# Nanobody variants against a deazaflavin-dependent oxidoreductase

The surface this nanobody covers on its target, a bacterial deazaflavin-dependent oxidoreductase of the nitroreductase family, spans helices, strands and loops. A patch of tryptophan, isoleucine and proline lies beside strands and turns carrying several charged residues. All structures and binding outcomes here are computational estimates, and none has been measured.

Target sequence: MTAKGAKSGEAITTPLVCGREGEDCIVVGSKGGAPTHPTWLGNIKANPEVEVEVPTDGGTEKFKARAHVVDDRAERDRLYAEMTKIWPPFADYQKRTDRLIPVVRLERHQ

Starting nanobody: QVQLVESGGGLVQAGGSLRLSCAASGFTSSPEYAHWYRQAPGKEREWVAAIMIYSGGTHYADSVKGRFTISRDNAKNTVYLQMNSLKPEDTAVYYCNVIVLRRRSGYDSYWGQGTQVTVSS

A model of the two together, with the target as the first chain:
Amino acid sequence: MTAKGAKSGEAITTPLVCGREGEDCIVVGSKGGAPTHPTWLGNIKANPEVEVEVPTDGGTEKFKARAHVVDDRAERDRLYAEMTKIWPPFADYQKRTDRLIPVVRLERHQ
Amino acid sequence: QVQLVESGGGLVQAGGSLRLSCAASGFTSSPEYAHWYRQAPGKEREWVAAIMIYSGGTHYADSVKGRFTISRDNAKNTVYLQMNSLKPEDTAVYYCNVIVLRRRSGYDSYWGQGTQVTVSS
């Protein structure tokens, strides 16, 4: 995911575990279970328009998306559980911190 | 046919090293994530290490951090687990798991048959 820095305005590319739900990508602000949120979370809150790059059979695909932090607790918990199926470390990350690890939907632009 | 074949297991004394390999073949879509799991007798399968195949980012269970290193060779379609400073507690069947994201929703999960690692005191 490439997003603008909230303070610098520079493009910042962060490799993230990405799940798929329809046309959207799901990402998690785990920072490996650290006590503070990752910097990219603040960046997407300030500027939610991001670029996503995903692997394809012949290379990579890039698309533009709008980032939405999932506010509904039941939906957040459902998505977090789905993400743990593709990246098991997420189960342990939530145990390492008191903060609720955010789930972010990257809604693909048409 | 998709196949994952683990190799490199065996018997080793405590403090020793082993390198596990997971050779992948028959994939029609590029894998995105790979994992090593292990299952000790009478215990549930537990996650050990993970790698993001595209970026090379890695993560480890606390019990193996600093001793185990996951890596990949994308040209050979192979994922590795270098296991150093082995302990009797590391004795288990080690499984390779590969995740392929589907284009629209969901994912496919592929498992190898496992390779036995036995660490004697």
């Amino acid at each position: 995911m490439t997003a603008k820095g909230a303070k610098s305005g520079e493009a910042i590319t962060t490799p993230l575990v990405c799940g798929r739900e329809g046309e959207d990508c799901i990402v998690v602000g785990s920072k490996g279970g650290a006590p503070t949120h990752p910097t990219w979370l603040g960046n997407i809150k300030a500027n939610p328009e991001v670029e996503v790059e995903v692997p394809t059979d012949g290379g990579t695909e890039k698309f533009k998306a709008r980032a939405h932090v999932v506010d509904d607790r039941a939906e957040r918990d459902r998505l977090y559980a789905e993400m743990t199926k593709i990246w098991p470390p997420f189960a342990d990350y939530q145990k390492r911190t008191d903060r609720l690890i955010p789930v972010v939907r990257l809604e693909r632009h048409q | 046919q998709v196949q994952l074949v683990e190799s490199g297991g065996g018997l080793v004394q405590a403090g020793g090293s082993l390198r596990l390999s997971c050779a992948a073949s028959g994939f029609t879509s590029s894998p995105e994530y790979a994992h090593w799991y292990r299952q000790a007798p009478g215990k549930e399968r537990e996650w050990v290490a993970a790698i993001m195949i595209y970026s090379g980012g890695t993560h480890y269970a606390d019990s193996v951090k600093g001793r185990f290193t996951i890596s990949r060779d994308n040209a050979k379609n192979t994922v590795y687990l270098q296991m150093n400073s082995l302990k009797p507690e590391d004795t288990a069947v080690y499984y390779c798991n590969v995740i392929v994201l589907r284009r629209r929703s969901g994912y496919d999960s592929y498992w190898g048959q496992g390779t036995q690692v036995t660490v004697s005191s």

Residues are numbered sequentially along each chain, without an antibody numbering scheme. All mutations are in the nanobody, and each variant is made from and compared with the incumbent, the best design so far.

1. What happens with I51W+S105L, in CDR2 and CDR3? The variant ranks worse, so the starting design stays. Position 51 only grazes target W87 with either side chain, while L105 gives up serine's light contact with target R20, E21 and G22. The backbone of binder R103 also loses its hydrogen bond to target R20. Leucine may fit this polar turn poorly, though either mutation could be responsible.

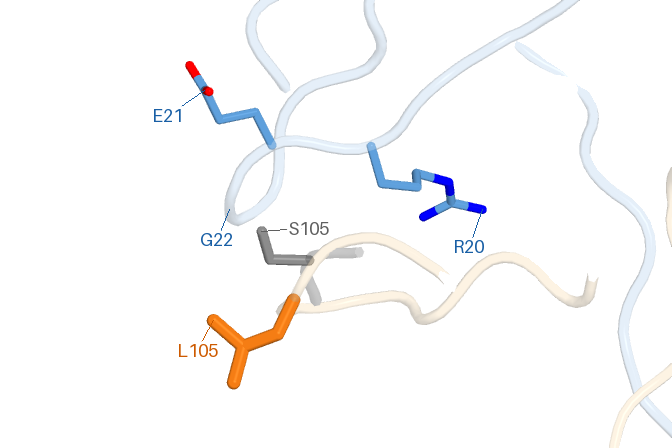
S105L is shown beside target R20, E21 and G22, with the old side chain gray, the new one orange and target residues blue. The close-ups each come from a single predicted structure, whose polar contacts are dashed; the text goes by what most predictions agree on, which may be fewer bonds.

2. How does Y54N in CDR2 fare? It ranks about the same and is not kept. Tyrosine hydrogen-bonds to target E53 and rests against P55 and T60, whereas asparagine only brushes P55. The ring appears dispensable, perhaps because its contacts add little.

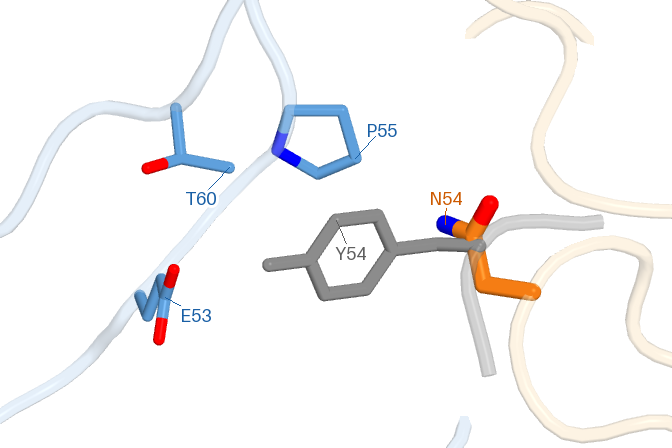
Y54N is shown with target E53, P55 and T60.

3. What about A50P+Y54L, both in CDR2? The model sees no real difference, and the incumbent stays. P50 keeps alanine's contact with target W87 and adds P89, while L54 retains only target T60. Binder H35 and H59 lose their packing against target W87, so gains and losses may cancel.

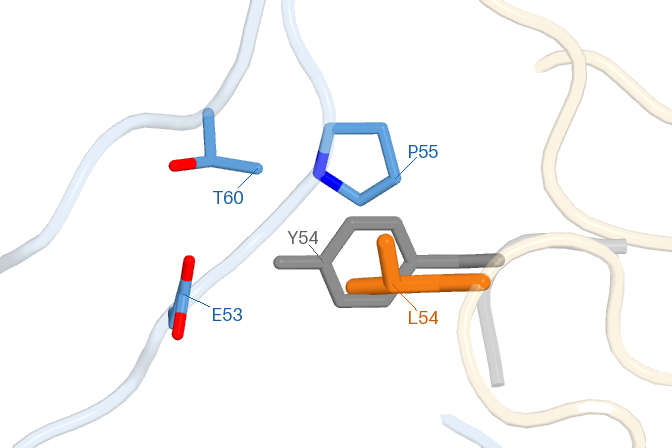
Y54L appears alongside target E53, P55 and T60.

4. Does P31I in CDR1 change the ranking? It stays essentially level, and the mutation is dropped. Neither proline nor isoleucine makes lasting contact with the target, which probably explains the tolerance.

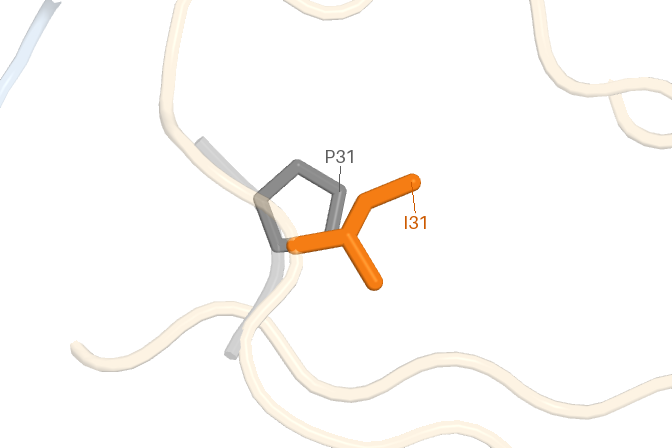
P31I is shown with no target residue near enough to draw.

5. How does R102K+R104K in CDR3 compare? It roughly ties with the incumbent and is set aside. Position 102 still skims target R20. K104 preserves the salt bridge to target E23, as its positive charge allows. Its backbone hydrogen bond to target G22 disappears, but a new one between binder G106 and target R20 may compensate.

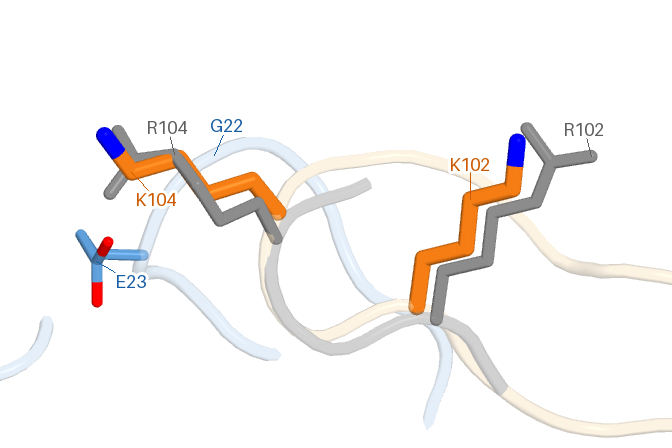
R102K+R104K is shown with target G22 and E23.

6. What does I99Y in CDR3 do? By the model, binding is about equally likely, so I99 stays. Tyrosine keeps the contact with target I86, adds packing against K85 and hydrogen-bonds to that residue's backbone. New polar contacts form elsewhere, but binder S30 and Y54 lose hydrogen bonds, possibly offsetting them.

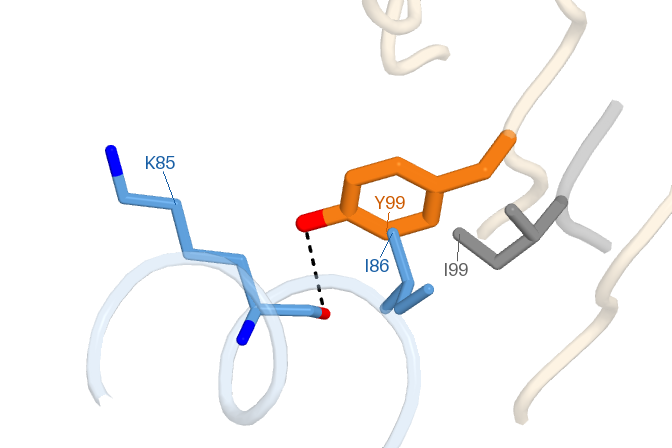
I99Y is pictured with target K85 and I86.

7. Where does M52E+S105A, in CDR2 and CDR3, land? It underperforms in silico and is discarded. Methionine lies across target P15, L16, V17 and W87, while glutamate reaches only the last two. A charge on this hydrophobic patch is a plausible cost, although A105, which loses a faint contact with target E21, may contribute.

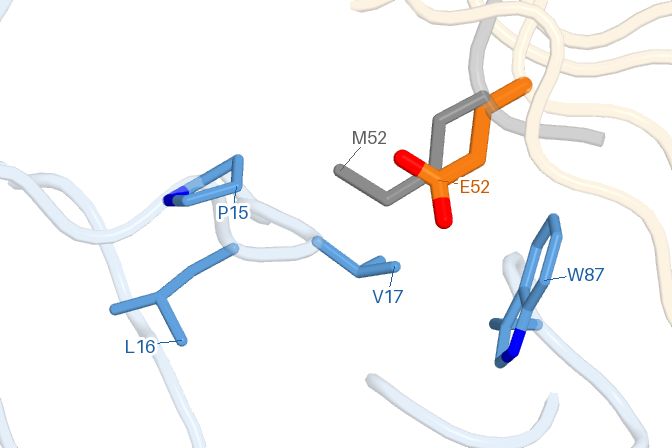
M52E is shown with target P15, L16, V17 and W87.

8. What comes of Y54R+R104Y, in CDR2 and CDR3? The pair ranks better and becomes the incumbent. R54 replaces tyrosine's hydrogen bond and packing with a salt bridge to target E53. Y104 leans against target E23, giving up a salt bridge there and a backbone bond to G22. Binder S105 now hydrogen-bonds to the backbone of target G22, and binder S29 to target D57. Neither mutation can be credited alone.

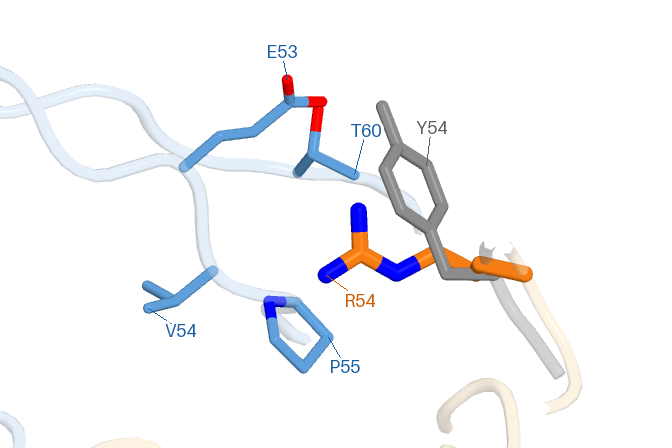
Y54R appears with target E53, V54, P55 and T60.

9. How does S29H+A50I, in CDR1 and CDR2, perform? It is expected to hurt and is not adopted. H29 keeps the hydrogen bond to target D57, but I50 touches only target W87, where alanine also reaches P89. The nanobody shifts, and its Y33 loses contact with target V17 and C18. The branched isoleucine may be too bulky here, though its effect is not isolated.

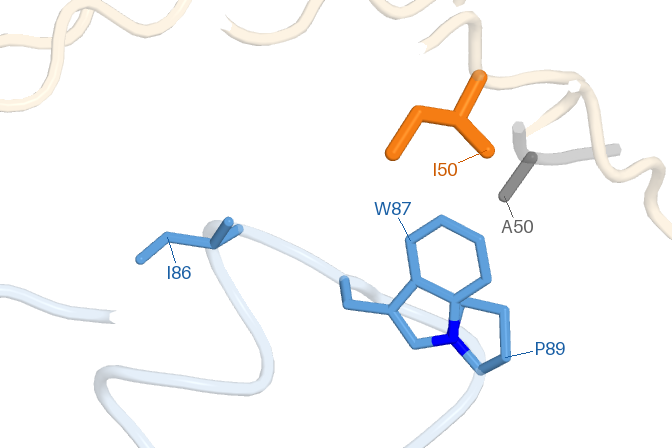
A50I is shown with target I86, W87 and P89.

10. What is the effect of Y33W in CDR1? The variant is less likely to bind, by the model, so Y33 stays. Both rings contact target V17, I86 and W87, but tryptophan merely rests against target C18, where tyrosine hydrogen-bonds to the backbone. Binder M52 also loses target L16 and V17. This suggests that tyrosine's hydroxyl and smaller ring suit the site.

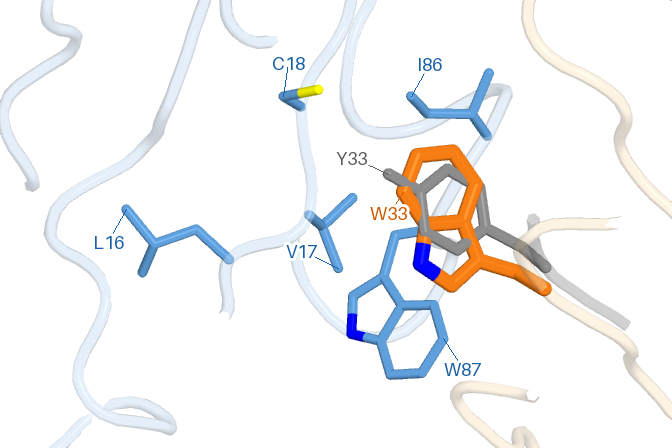
Y33W is pictured with target L16, V17, C18, I86 and W87.

11. And H35I+H59F, in CDR1 and CDR2? The result is about even, and neither is kept. I35 retains target P88 but loses W87 and the hydrogen bond to the backbone of I86. F59 sits against target W87 and Y93, with no side-chain group for hydrogen bonding. A new hydrogen bond from binder framework residue W47 to target D92 may balance the losses.

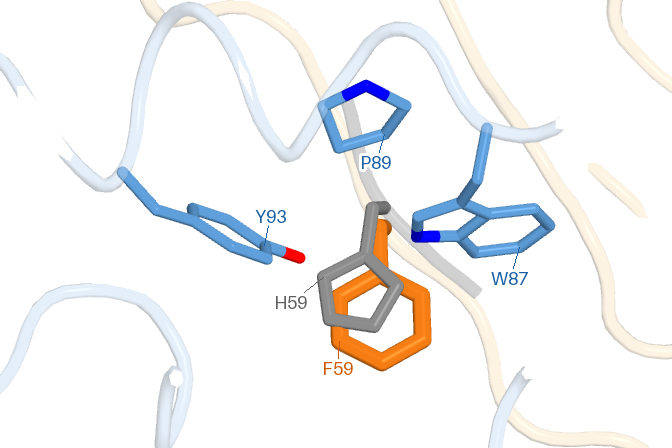
H59F is shown with target W87, P89 and Y93.

12. How does L101F+S105N in CDR3 turn out? It ranks worse, leaving the incumbent in place. Phenylalanine presses against target C18, R20 and I86, which leucine only grazes. However, N105 loses serine's packing against target E21 and its backbone-to-backbone bond with G22, and binder G106 loses its backbone bond to target R20. Disturbed backbone pairing may outweigh the added packing.

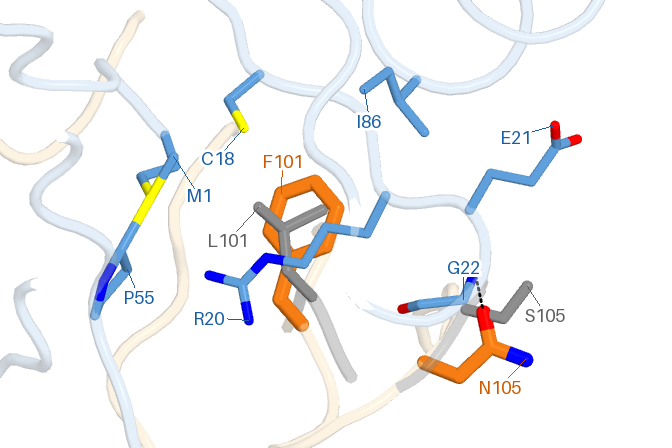
L101F+S105N appears with target residues including C18, R20, E21, G22 and I86.

13. What follows from E32I in CDR1? It outperforms the incumbent in silico and is carried forward. Both side chains contact target P55, but binder R54 now does too. Binder S29 trades its hydrogen bond to target D57 for packing, joined there by binder V100. Removing a negative charge near this acidic loop plausibly lets the surfaces settle together.

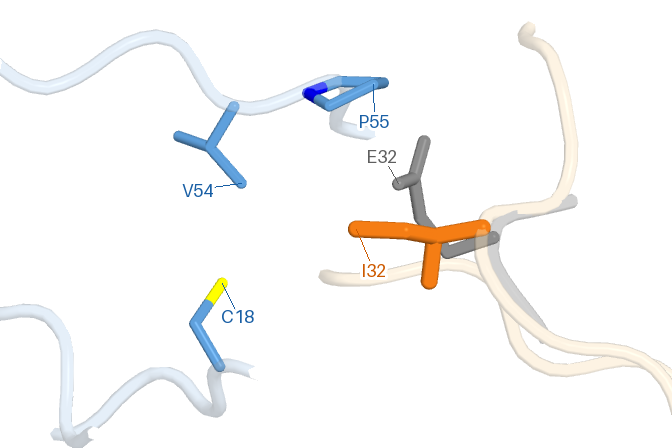
E32I is shown with target C18, V54 and P55.

14. Where does A50Q+S55K in CDR2 rank? Far worse, and it is rejected. Q50 keeps target W87 but loses P89, and K55 gives up serine's contact with target P15. The nanobody moves, pulling its I32 off target P55 and its Y33 off target V17 and C18. The resemblance to variant 9 suggests crowding at position 50, though lysine may share the blame.

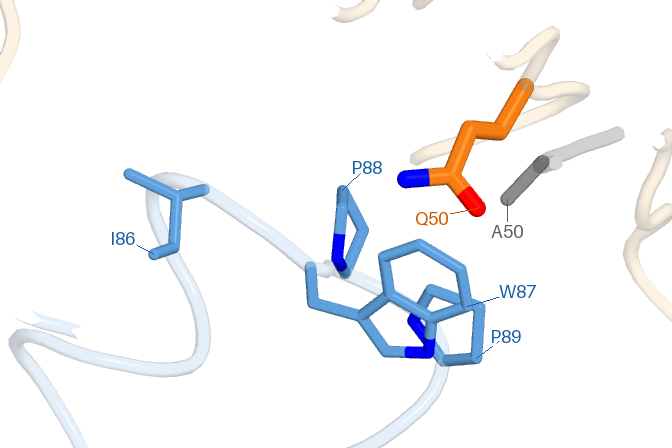
A50Q is pictured with target I86, W87, P88 and P89.

15. What does S105R in CDR3 do alone? It is expected to hurt, so serine stays. Serine nestles against target E21 and hydrogen-bonds to the backbone of G22, whereas arginine finds no stable partner. Binder R103 gains salt bridges to target E23 and E61 but nears the positive R20, and binder R54 loses its salt bridge. This turn seems to need serine's compact, polar fit.

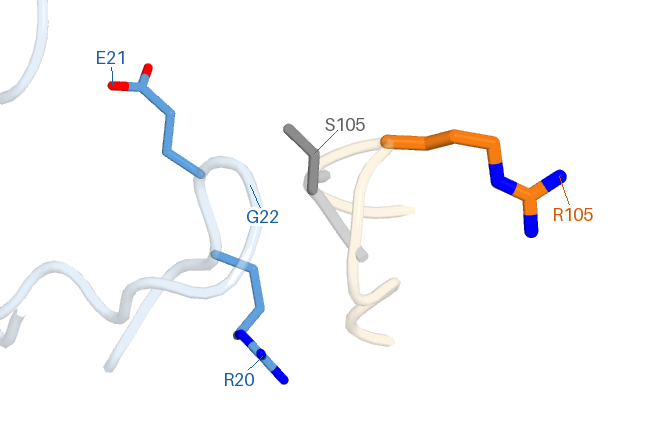
S105R is shown with target R20, E21 and G22.

16. How does R54Y+R102K, in CDR2 and CDR3, compare? It ranks about level, and the incumbent holds. Y54 loses the salt bridge to target E53 but still touches P55, suggesting that the bridge matters little. Position 102 bonds to target R20 through its backbone, which lysine does as well as arginine.

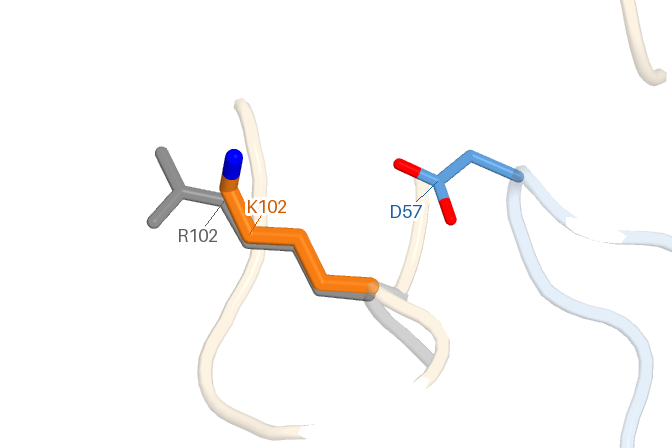
R102K appears with target D57.

17. What about I32N+R54Y, in CDR1 and CDR2? This variant is more likely to bind, by the model, and takes over as incumbent. N32 replaces packing against target P55 with a hydrogen bond to its backbone, while Y54 again keeps that proline and loses the salt bridge. Since R54Y is part of a neutral pair in variant 16, asparagine is the likelier source of the gain, although it is not tested alone.

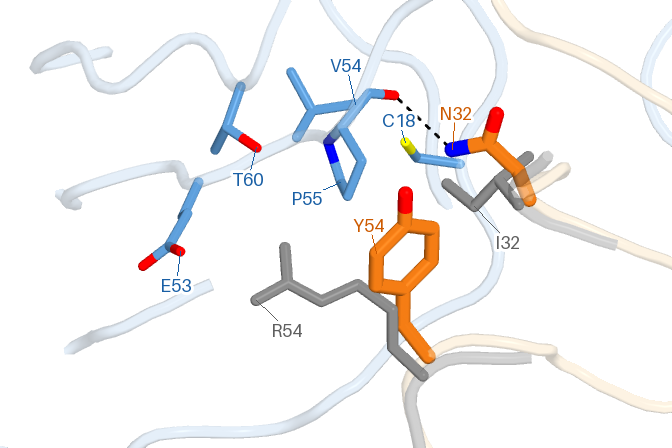
I32N+R54Y is shown with target C18, E53, V54, P55 and T60.

Variant 17 is the best design overall, ranking far better than the start, with a confidently predicted interface. Because position 54 returns to tyrosine, its net change is E32N+R104Y.

Final nanobody: QVQLVESGGGLVQAGGSLRLSCAASGFTSSPNYAHWYRQAPGKEREWVAAIMIYSGGTHYADSVKGRFTISRDNAKNTVYLQMNSLKPEDTAVYYCNVIVLRRYSGYDSYWGQGTQVTVSS

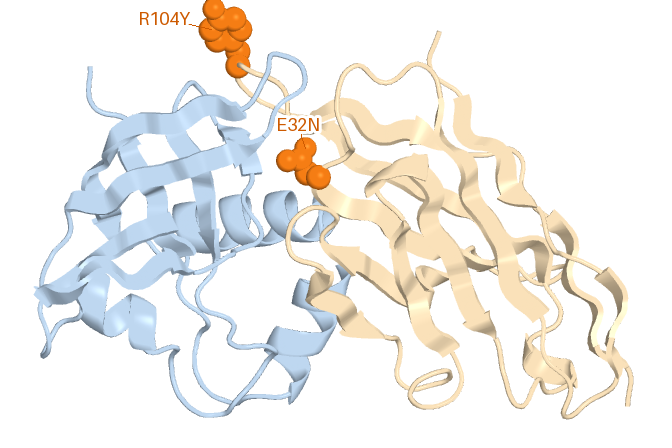
The final complex is shown with the target pale blue, the binder pale orange and side chains that differ from the start as orange spheres.

So what does this target want from a binder? The predictions favor hydrophobic and aromatic cover around target V17 and I86 to P89, supplied by binder Y33, H35, W47, A50 and M52. Tyrosine suits position 33, where it both packs and bonds to the backbone of target C18. Position 50 appears to need a compact side chain, and position 52 a nonpolar one.

Along the polar loops, the predictions favor hydrogen bonds to the target's backbone. Binder position 32 does better uncharged, with asparagine bonding to target P55 in the best design. CDR3 follows target R20 to G22, and every variant replacing its S105 ranks worse. Binder positions 31, 54, 99 and 102 accept the alternatives tried, as do 35 and 59 when changed together.

The predictions argue against tryptophan at binder position 33, glutamate at 32 and arginine at 105. Less certainly, because the evidence comes from paired mutations, they also disfavor bulk at 50 and a negative charge at 52.